User: The target is a DUF4325 domain-containing protein from Bacillota.

Target sequence: MNTVTLNIASLIGSPSALTREQGSIIYTQIIQNLNSGNKVILDFQDIESLITPFLNVSIGKLYETFNSSQLNTQLEIKNPPDGTNSKFQMVIANAKQYYFNKNAFTKAVEDVINNQ

Starting binder: MTKVEQILQKMYRELYEAVKKLKAEGKSKDEVNDAGFEIFLAALLELAKELRGMDPEKLIEIAFDIMLESLDQAMKEVDQ

In silico complex, binder last:
Amino acid sequence: MNTVTLNIASLIGSPSALTREQGSIIYTQIIQNLNSGNKVILDFQDIESLITPFLNVSIGKLYETFNSSQLNTQLEIKNPPDGTNSKFQMVIANAKQYYFNKNAFTKAVEDVINNQ
Amino acid sequence: MTKVEQILQKMYRELYEAVKKLKAEGKSKDEVNDAGFEIFLAALLELAKELRGMDPEKLIEIAFDIMLESLDQAMKEVDQ
């Protein structure tokens, strides 16, 4: 029942959140705290640049294992960089759909590769 | 230009036209995202044919990253 604030720029050591590898650092901290029953605040203070590969791993990937109800309650975004709100919304909406359909996507790709 | 590049350029053009059309019709963000997913799936299967040696899960992850950046960019360009 505790609240943990994760300062993104401090954790990745950069004002630029660009890579899947940086996203993995944040993802690991989030799941550790969610599994402990904590609320997590992601504080984007001092982040100047933010693109979808980072967001897909840090936030989008959470939808593989956590449902939307839990994440709406236990995960909060603070200080998003100016002009990025639609990017967060887009990443989240598409992550929900992606992970809901991931097995079907994998099967379709495998069918193409294996059967022509 | 490679076939992979051609597939990705086609995907971007289709995303741009879908965003432009659906926003002009007053459609919701959910309807735009659904259209984007249909375009993504078609492009993914074309990429799978060209990249048969790539691990399917990795191909899907990379293609999805590209699709989301393309969709974000298309939304910005349509709003200009």

All effects on binding are estimated from computed structures, and neither has been checked by experiment.

Binder Ile60, on helix 3, packs against target Tyr98, Phe105, Thr106 and Val109. What does p.Ile60Met do?

Reply: The calculation strongly favors it, and this variant becomes the incumbent. Methionine keeps the same partners, while binder Phe40 gains target Tyr98 and binder Glu69 stops packing against target Thr52. A flexible, unbranched chain probably fits this largely nonpolar patch better.

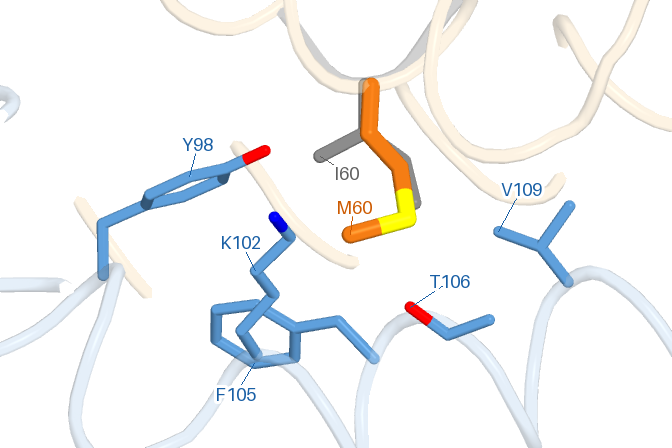
Binder p.Ile60Met, old side chain gray and new orange, with target Tyr98, Lys102, Phe105, Thr106 and Val109 in blue. Each close-up shows one of several predicted models, with close polar atoms joined by dashes; the text follows the consensus of the predictions, so the two can differ.

User: On helix 2, binder Asn33 grazes target Ala93, Asn94 and Gln97. How does p.Asn33Ser fare?

Reply: It is disfavored by the calculation. Serine hydrogen-bonds to target Asn94, and binder Met75 settles against target Met90, so the contacts do not explain the setback.

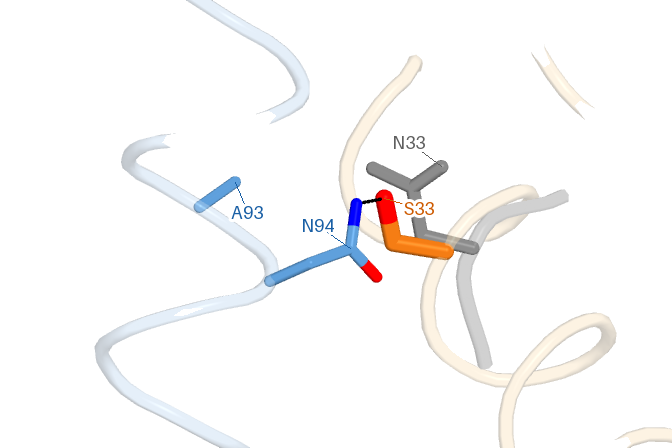
Binder p.Asn33Ser beside target Ala93 and Asn94.

User: What about p.Glu57Asp/p.Glu69Asp on helix 3? Binder Glu57 forms a salt bridge with target Lys102 near the like-charged target Glu64, and binder Glu69 hydrogen-bonds to target Thr52.

Reply: The pair is strongly disfavored. Asp69 keeps the hydrogen bond, but Asp57 loses the bridge and only brushes target Thr106, while binder Phe40 leaves target Tyr98. Shorter reach may be the cost, though neither swap is tested alone.

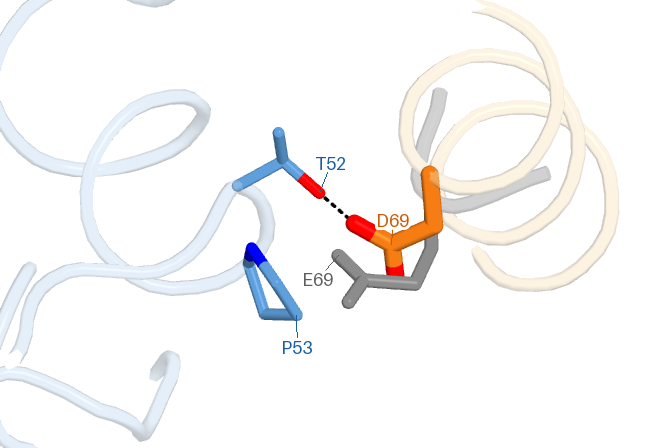
Binder p.Glu69Asp with target Thr52 and Pro53.

User: Binder Phe64, on helix 3, rests against target Asn94, Ala95 and Tyr98. What happens with p.Phe64Ile?

Reply: The calculation disfavors it heavily and yields no reliable arrangement of the complex. A smaller, branched side chain probably cannot replace the ring's broad packing surface.

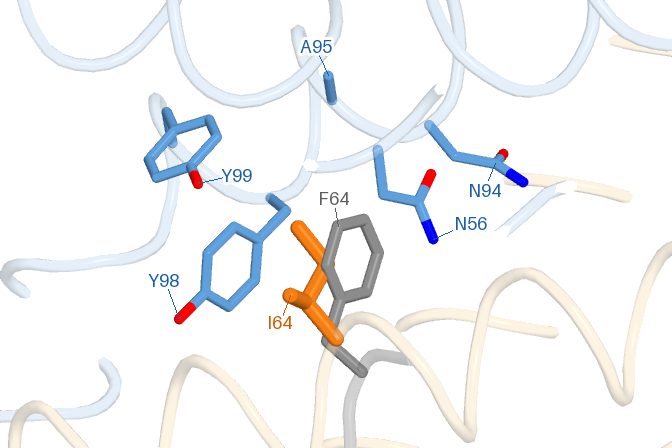
Binder p.Phe64Ile among target Asn56, Asn94, Ala95, Tyr98 and Tyr99.

User: And p.Glu69Arg, at the binder glutamate that hydrogen-bonds to target Thr52?

Reply: This variant is strongly disfavored, and its placement on the target is uncertain. Arginine reverses the charge and replaces a hydrogen-bond acceptor with a bulkier donor, either of which could disturb the site.

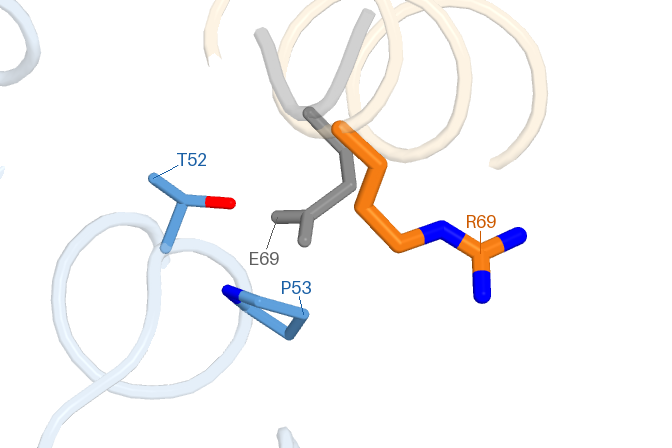
Binder p.Glu69Arg laid onto the incumbent's pose, near target Thr52 and Pro53.

User: Binder Asn33 lightly touches target Ala93, Asn94 and Gln97, while Arg52, in a binder loop, hydrogen-bonds to the backbone of target Val112 and Ile113. What comes of p.Asn33Phe/p.Arg52Lys?

Reply: Together they are disfavored by a wide margin. Phe33 lies against target Gln89, Met90 and Ala93, and Lys52 meets target Gln116 without the backbone bonds. Binder Leu68 gains target Met90, while binder Phe40 loses target Tyr98. Losing arginine's hydrogen bonds may outweigh the added packing, but the swaps cannot be judged separately.

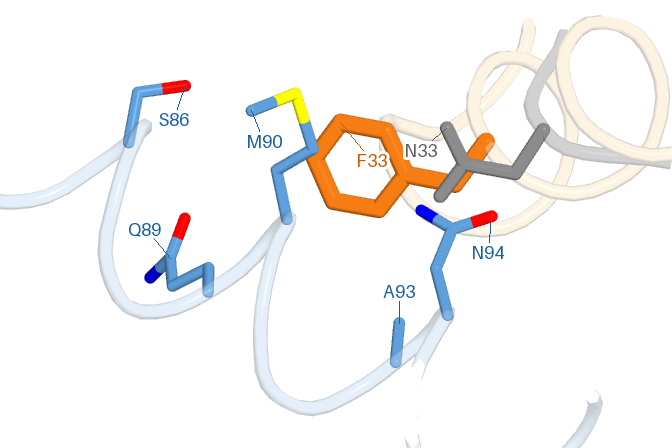
Binder p.Asn33Phe with target Ser86, Gln89, Met90, Ala93 and Asn94.

User: How does p.Phe64Arg do, replacing the binder ring that sits against target Asn94, Ala95 and Tyr98?

Reply: It is strongly disfavored by the calculation, with no dependable pose. Charge is probably costly to bury here, and since nonpolar isoleucine also fares badly, the ring's size and shape seem to matter.

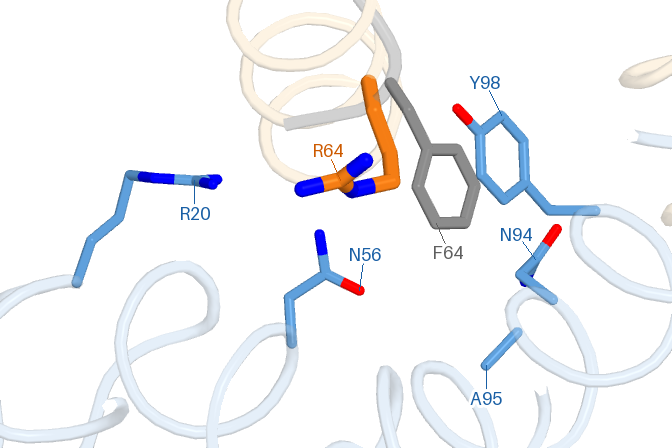
Binder p.Phe64Arg overlaid on the incumbent's pose, with target Arg20, Asn56, Asn94, Ala95 and Tyr98.

User: Binder Ala48, on helix 2, touches target Val112. What is the result of p.Ala48Leu?

Reply: The calculation sharply disfavors it and cannot place the binder with confidence. The helices probably approach too closely here to admit leucine.

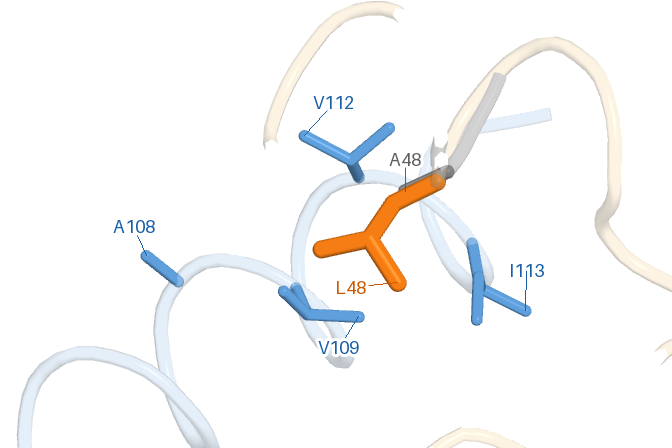
Binder p.Ala48Leu laid onto the incumbent's pose, facing target Ala108, Val109, Val112 and Ile113.

User: One helical turn away, binder Leu45 contacts target Ala108, Val109 and Val112. What about p.Leu45Lys?

Reply: The calculation is essentially indifferent, so the incumbent stays. Of those partners, lysine keeps only Val112, and binder Pro56 loses target Glu110. However, binder Asp34 gains a hydrogen bond to target Gln97, and binder Ala48 and Asp72 reach target Val109 and Thr52, respectively. Lysine's carbon chain may supply some packing while its charge stays in water.

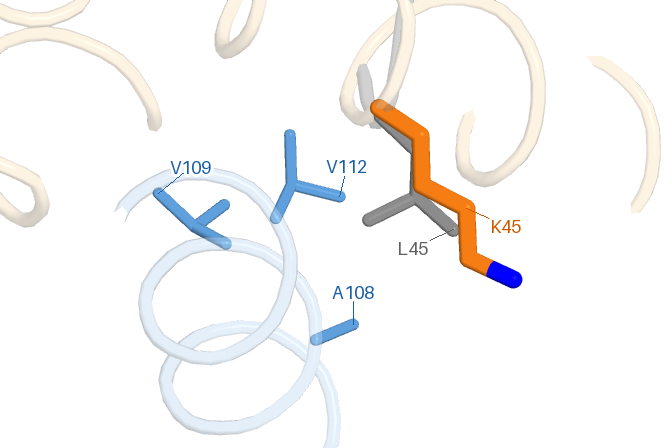
Binder p.Leu45Lys with target Ala108, Val109 and Val112.

User: Binder Ala42, on helix 2, has no consistent target contact, and binder Met75, on helix 3, just skims target Met90. How does p.Ala42Lys/p.Met75Leu compare?

Reply: It is favored by the calculation, and both swaps join the incumbent. Lys42 still lacks a steady partner and Leu75 still skims target Met90, though binder Asp72 now packs against target Thr52. The benefit may come through the binder's own helices, but the contacts say little and neither swap can take sole credit.

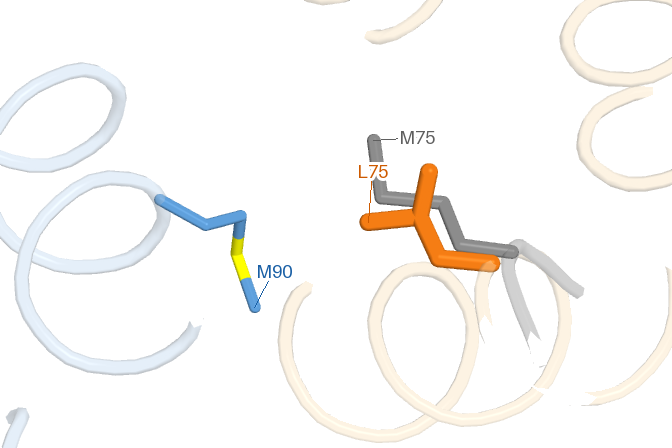
Binder p.Met75Leu beside target Met90.

User: On helix 3, binder Asp65 packs and forms a salt bridge with target Arg20, and hydrogen-bonds to target Asn56. What does p.Asp65Glu do?

Reply: It is neither favored nor disfavored to any clear degree, so Asp65 remains. Glutamate holds target Arg20 but drops the hydrogen bond, and binder Glu61 loses its own bridge to that arginine. Keeping an acid here may matter more than its length.

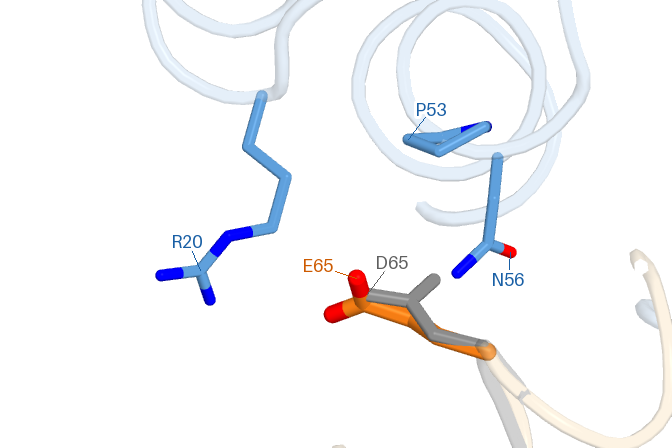
Binder p.Asp65Glu with target Arg20, Pro53 and Asn56.

User: Binder Phe40, on helix 2, leans on target Tyr98. How is p.Phe40Trp judged?

Reply: The calculation strongly disfavors it. Tryptophan reaches target Tyr98 and Phe105, and binder Glu69 gains a hydrogen bond to target Thr52. Yet binder Leu41 loses target Phe105, and binder Phe64 loses target Asn56 and Ala95. The larger ring seems to displace its neighbors.

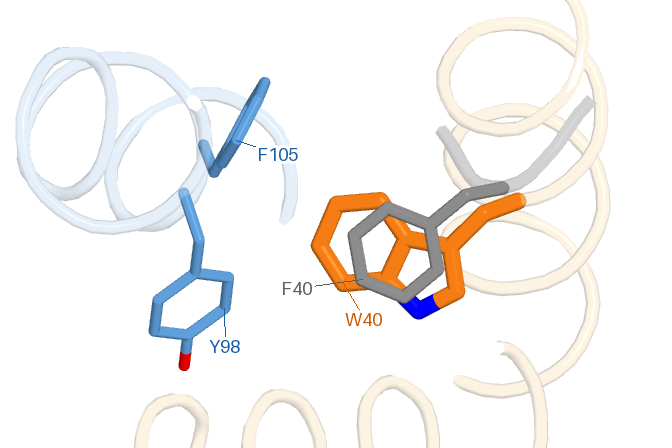
Binder p.Phe40Trp with target Tyr98 and Phe105.

User: And p.Pro56Trp? Binder Pro56, at the start of helix 3, sits against target Val109 and Glu110.

Reply: That swap is heavily disfavored. Tryptophan contacts target Val109 and Ile113, and binder Asp34 and Phe40 pick up target Gln97 and Phe105, respectively. Meanwhile binder Lys29, Leu41 and Lys49 lose their respective target partners Gln89, Phe105 and Val112. The bulk probably shifts helix 2 against the target, and proline may better suit the helix start.

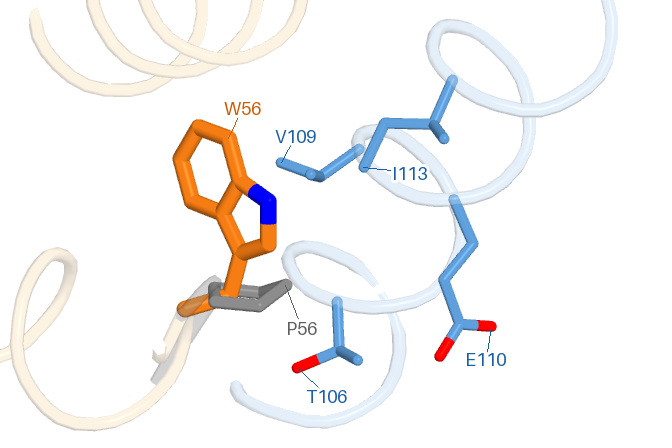
Binder p.Pro56Trp among target Thr106, Val109, Glu110 and Ile113.

User: On helix 2, binder Leu44 touches target Val109, and binder Leu45 covers target Ala108, Val109 and Val112. What follows from p.Leu44Lys/p.Leu45Met?

Reply: The variant is strongly disfavored by the calculation, and no trustworthy pose emerges. A charge against nonpolar target Val109 is a plausible cause, although methionine's share is unknown.

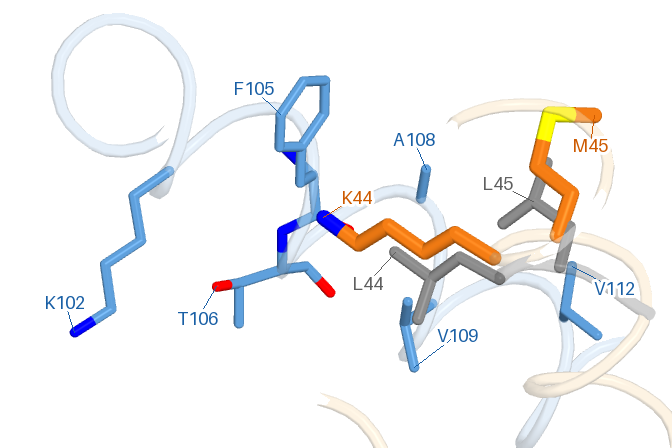
Binder p.Leu44Lys/p.Leu45Met laid onto the incumbent's pose, with target residues including Phe105, Ala108, Val109 and Val112.

User: What about p.Phe40Leu, where the binder's ring meets target Tyr98?

Reply: By a large margin, it is disfavored. Leucine makes no lasting target contact. Binder Phe64, Leu68 and Asp72 lose target Ala95, Asn56 and Thr52, respectively, though binder Glu69 gains packing with that threonine. With tryptophan apparently too large and leucine too short, phenylalanine seems to match the space.

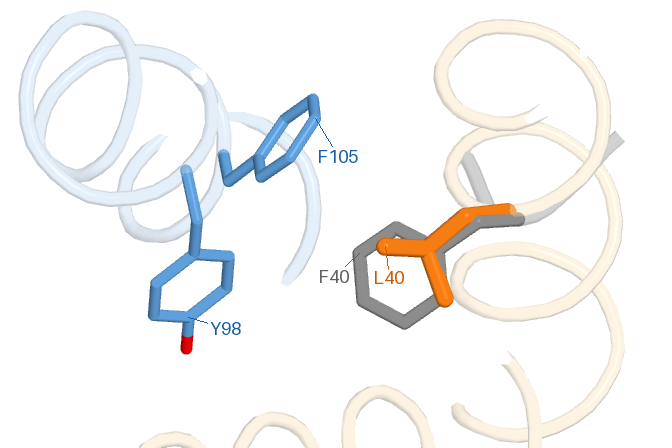
Binder p.Phe40Leu near target Tyr98 and Phe105.

User: Binder Leu68, on helix 3, lies against target Asn56 and Asn94. How does p.Leu68His fare?

Reply: The calculation disfavors it strongly, leaving the binding geometry unresolved. Although those neighbors are polar, a rigid histidine ring may fill the space poorly or bury its nitrogens without hydrogen-bond partners.

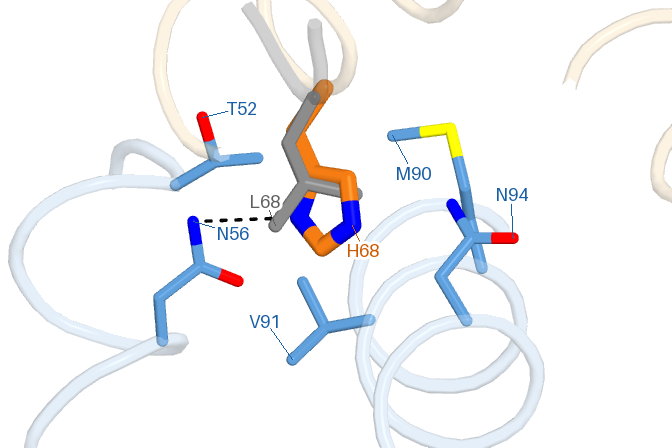
Binder p.Leu68His among target Thr52, Asn56, Met90, Val91 and Asn94.

User: Binder Leu41, on helix 2, contacts target Phe105. What happens with p.Leu41Val?

Reply: The calculation favors it, making this variant the incumbent. Valine keeps that contact, binder Asn33 and Leu75 gain packing with target Ala93 and Met90, respectively, and binder Asp34 hydrogen-bonds to target Gln97. A shorter side chain may let the binder settle closer.

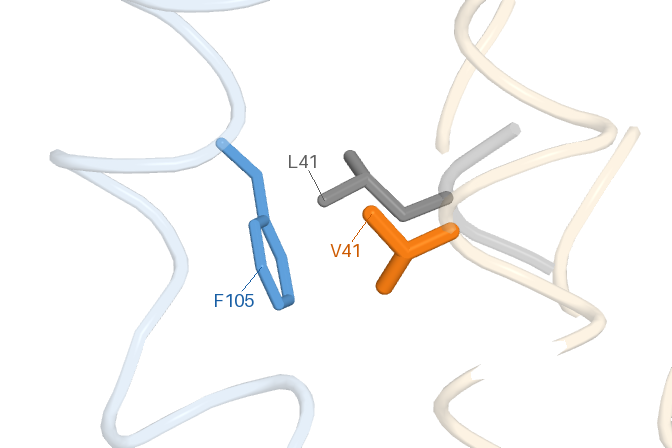
Binder p.Leu41Val beside target Phe105.

User: On helix 3, binder Asp72 packs against target Thr52, Lys87 and Met90, forming a salt bridge with the lysine. What does p.Asp72Phe do?

Reply: It is strongly disfavored. The ring touches target Lys87 and Met90 but cannot form the bridge. Binder Glu57 gains a bridge to target Lys102 and binder Asp65 meets target Pro53, while binder Asn33, Phe64 and Leu68 each lose some packing. The missing charge pair and added bulk probably both contribute.

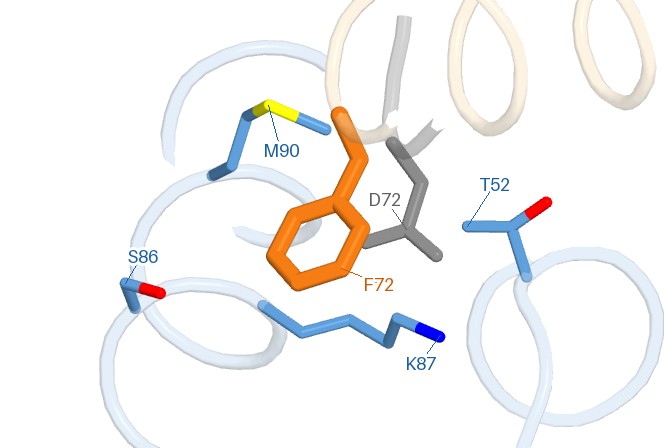
Binder p.Asp72Phe with target Thr52, Ser86, Lys87 and Met90.

User: Which design comes out best overall?

Reply: The one carrying p.Leu41Val/p.Ala42Lys/p.Ile60Met/p.Met75Leu. The calculation strongly favors it over the start, and its interface is confidently predicted.

Its sequence: MTKVEQILQKMYRELYEAVKKLKAEGKSKDEVNDAGFEIFVKALLELAKELRGMDPEKLMEIAFDIMLESLDQALKEVDQ

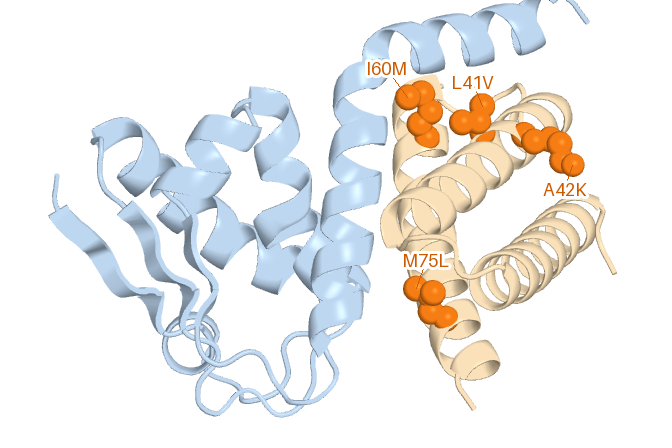
The whole final complex, target pale blue and binder pale orange, with side chains that differ from the start as orange spheres.

User: What does this target want from a binder?

Reply: The predictions favor closely fitted nonpolar side chains along target Tyr98, Phe105, Val109 and Val112. On the binder, that means flexible Met60, aromatic Phe40 and Phe64, compact Val41, small Ala48 and Pro56, and probably Leu44. Binder Phe37 also packs there but is never varied, and binder Leu68 extends the packing to target Asn56 and Asn94.

Around that core, the predictions favor binder acids: Asp72 facing target Lys87, Glu69 near target Thr52 and Pro53, and either acid at position 65 facing target Arg20. Binder Arg52 seems worth keeping for its hydrogen bonding to the target backbone, while binder position 45 tolerates lysine.

They argue against extra bulk at binder positions 40, 48 and 56, removing the rings at 40 or 64, histidine at 68, reversing the charge at 69, and trading the acid at 72 for a ring. A new contact alone is no guarantee of better predicted binding, particularly when neighboring residues lose theirs.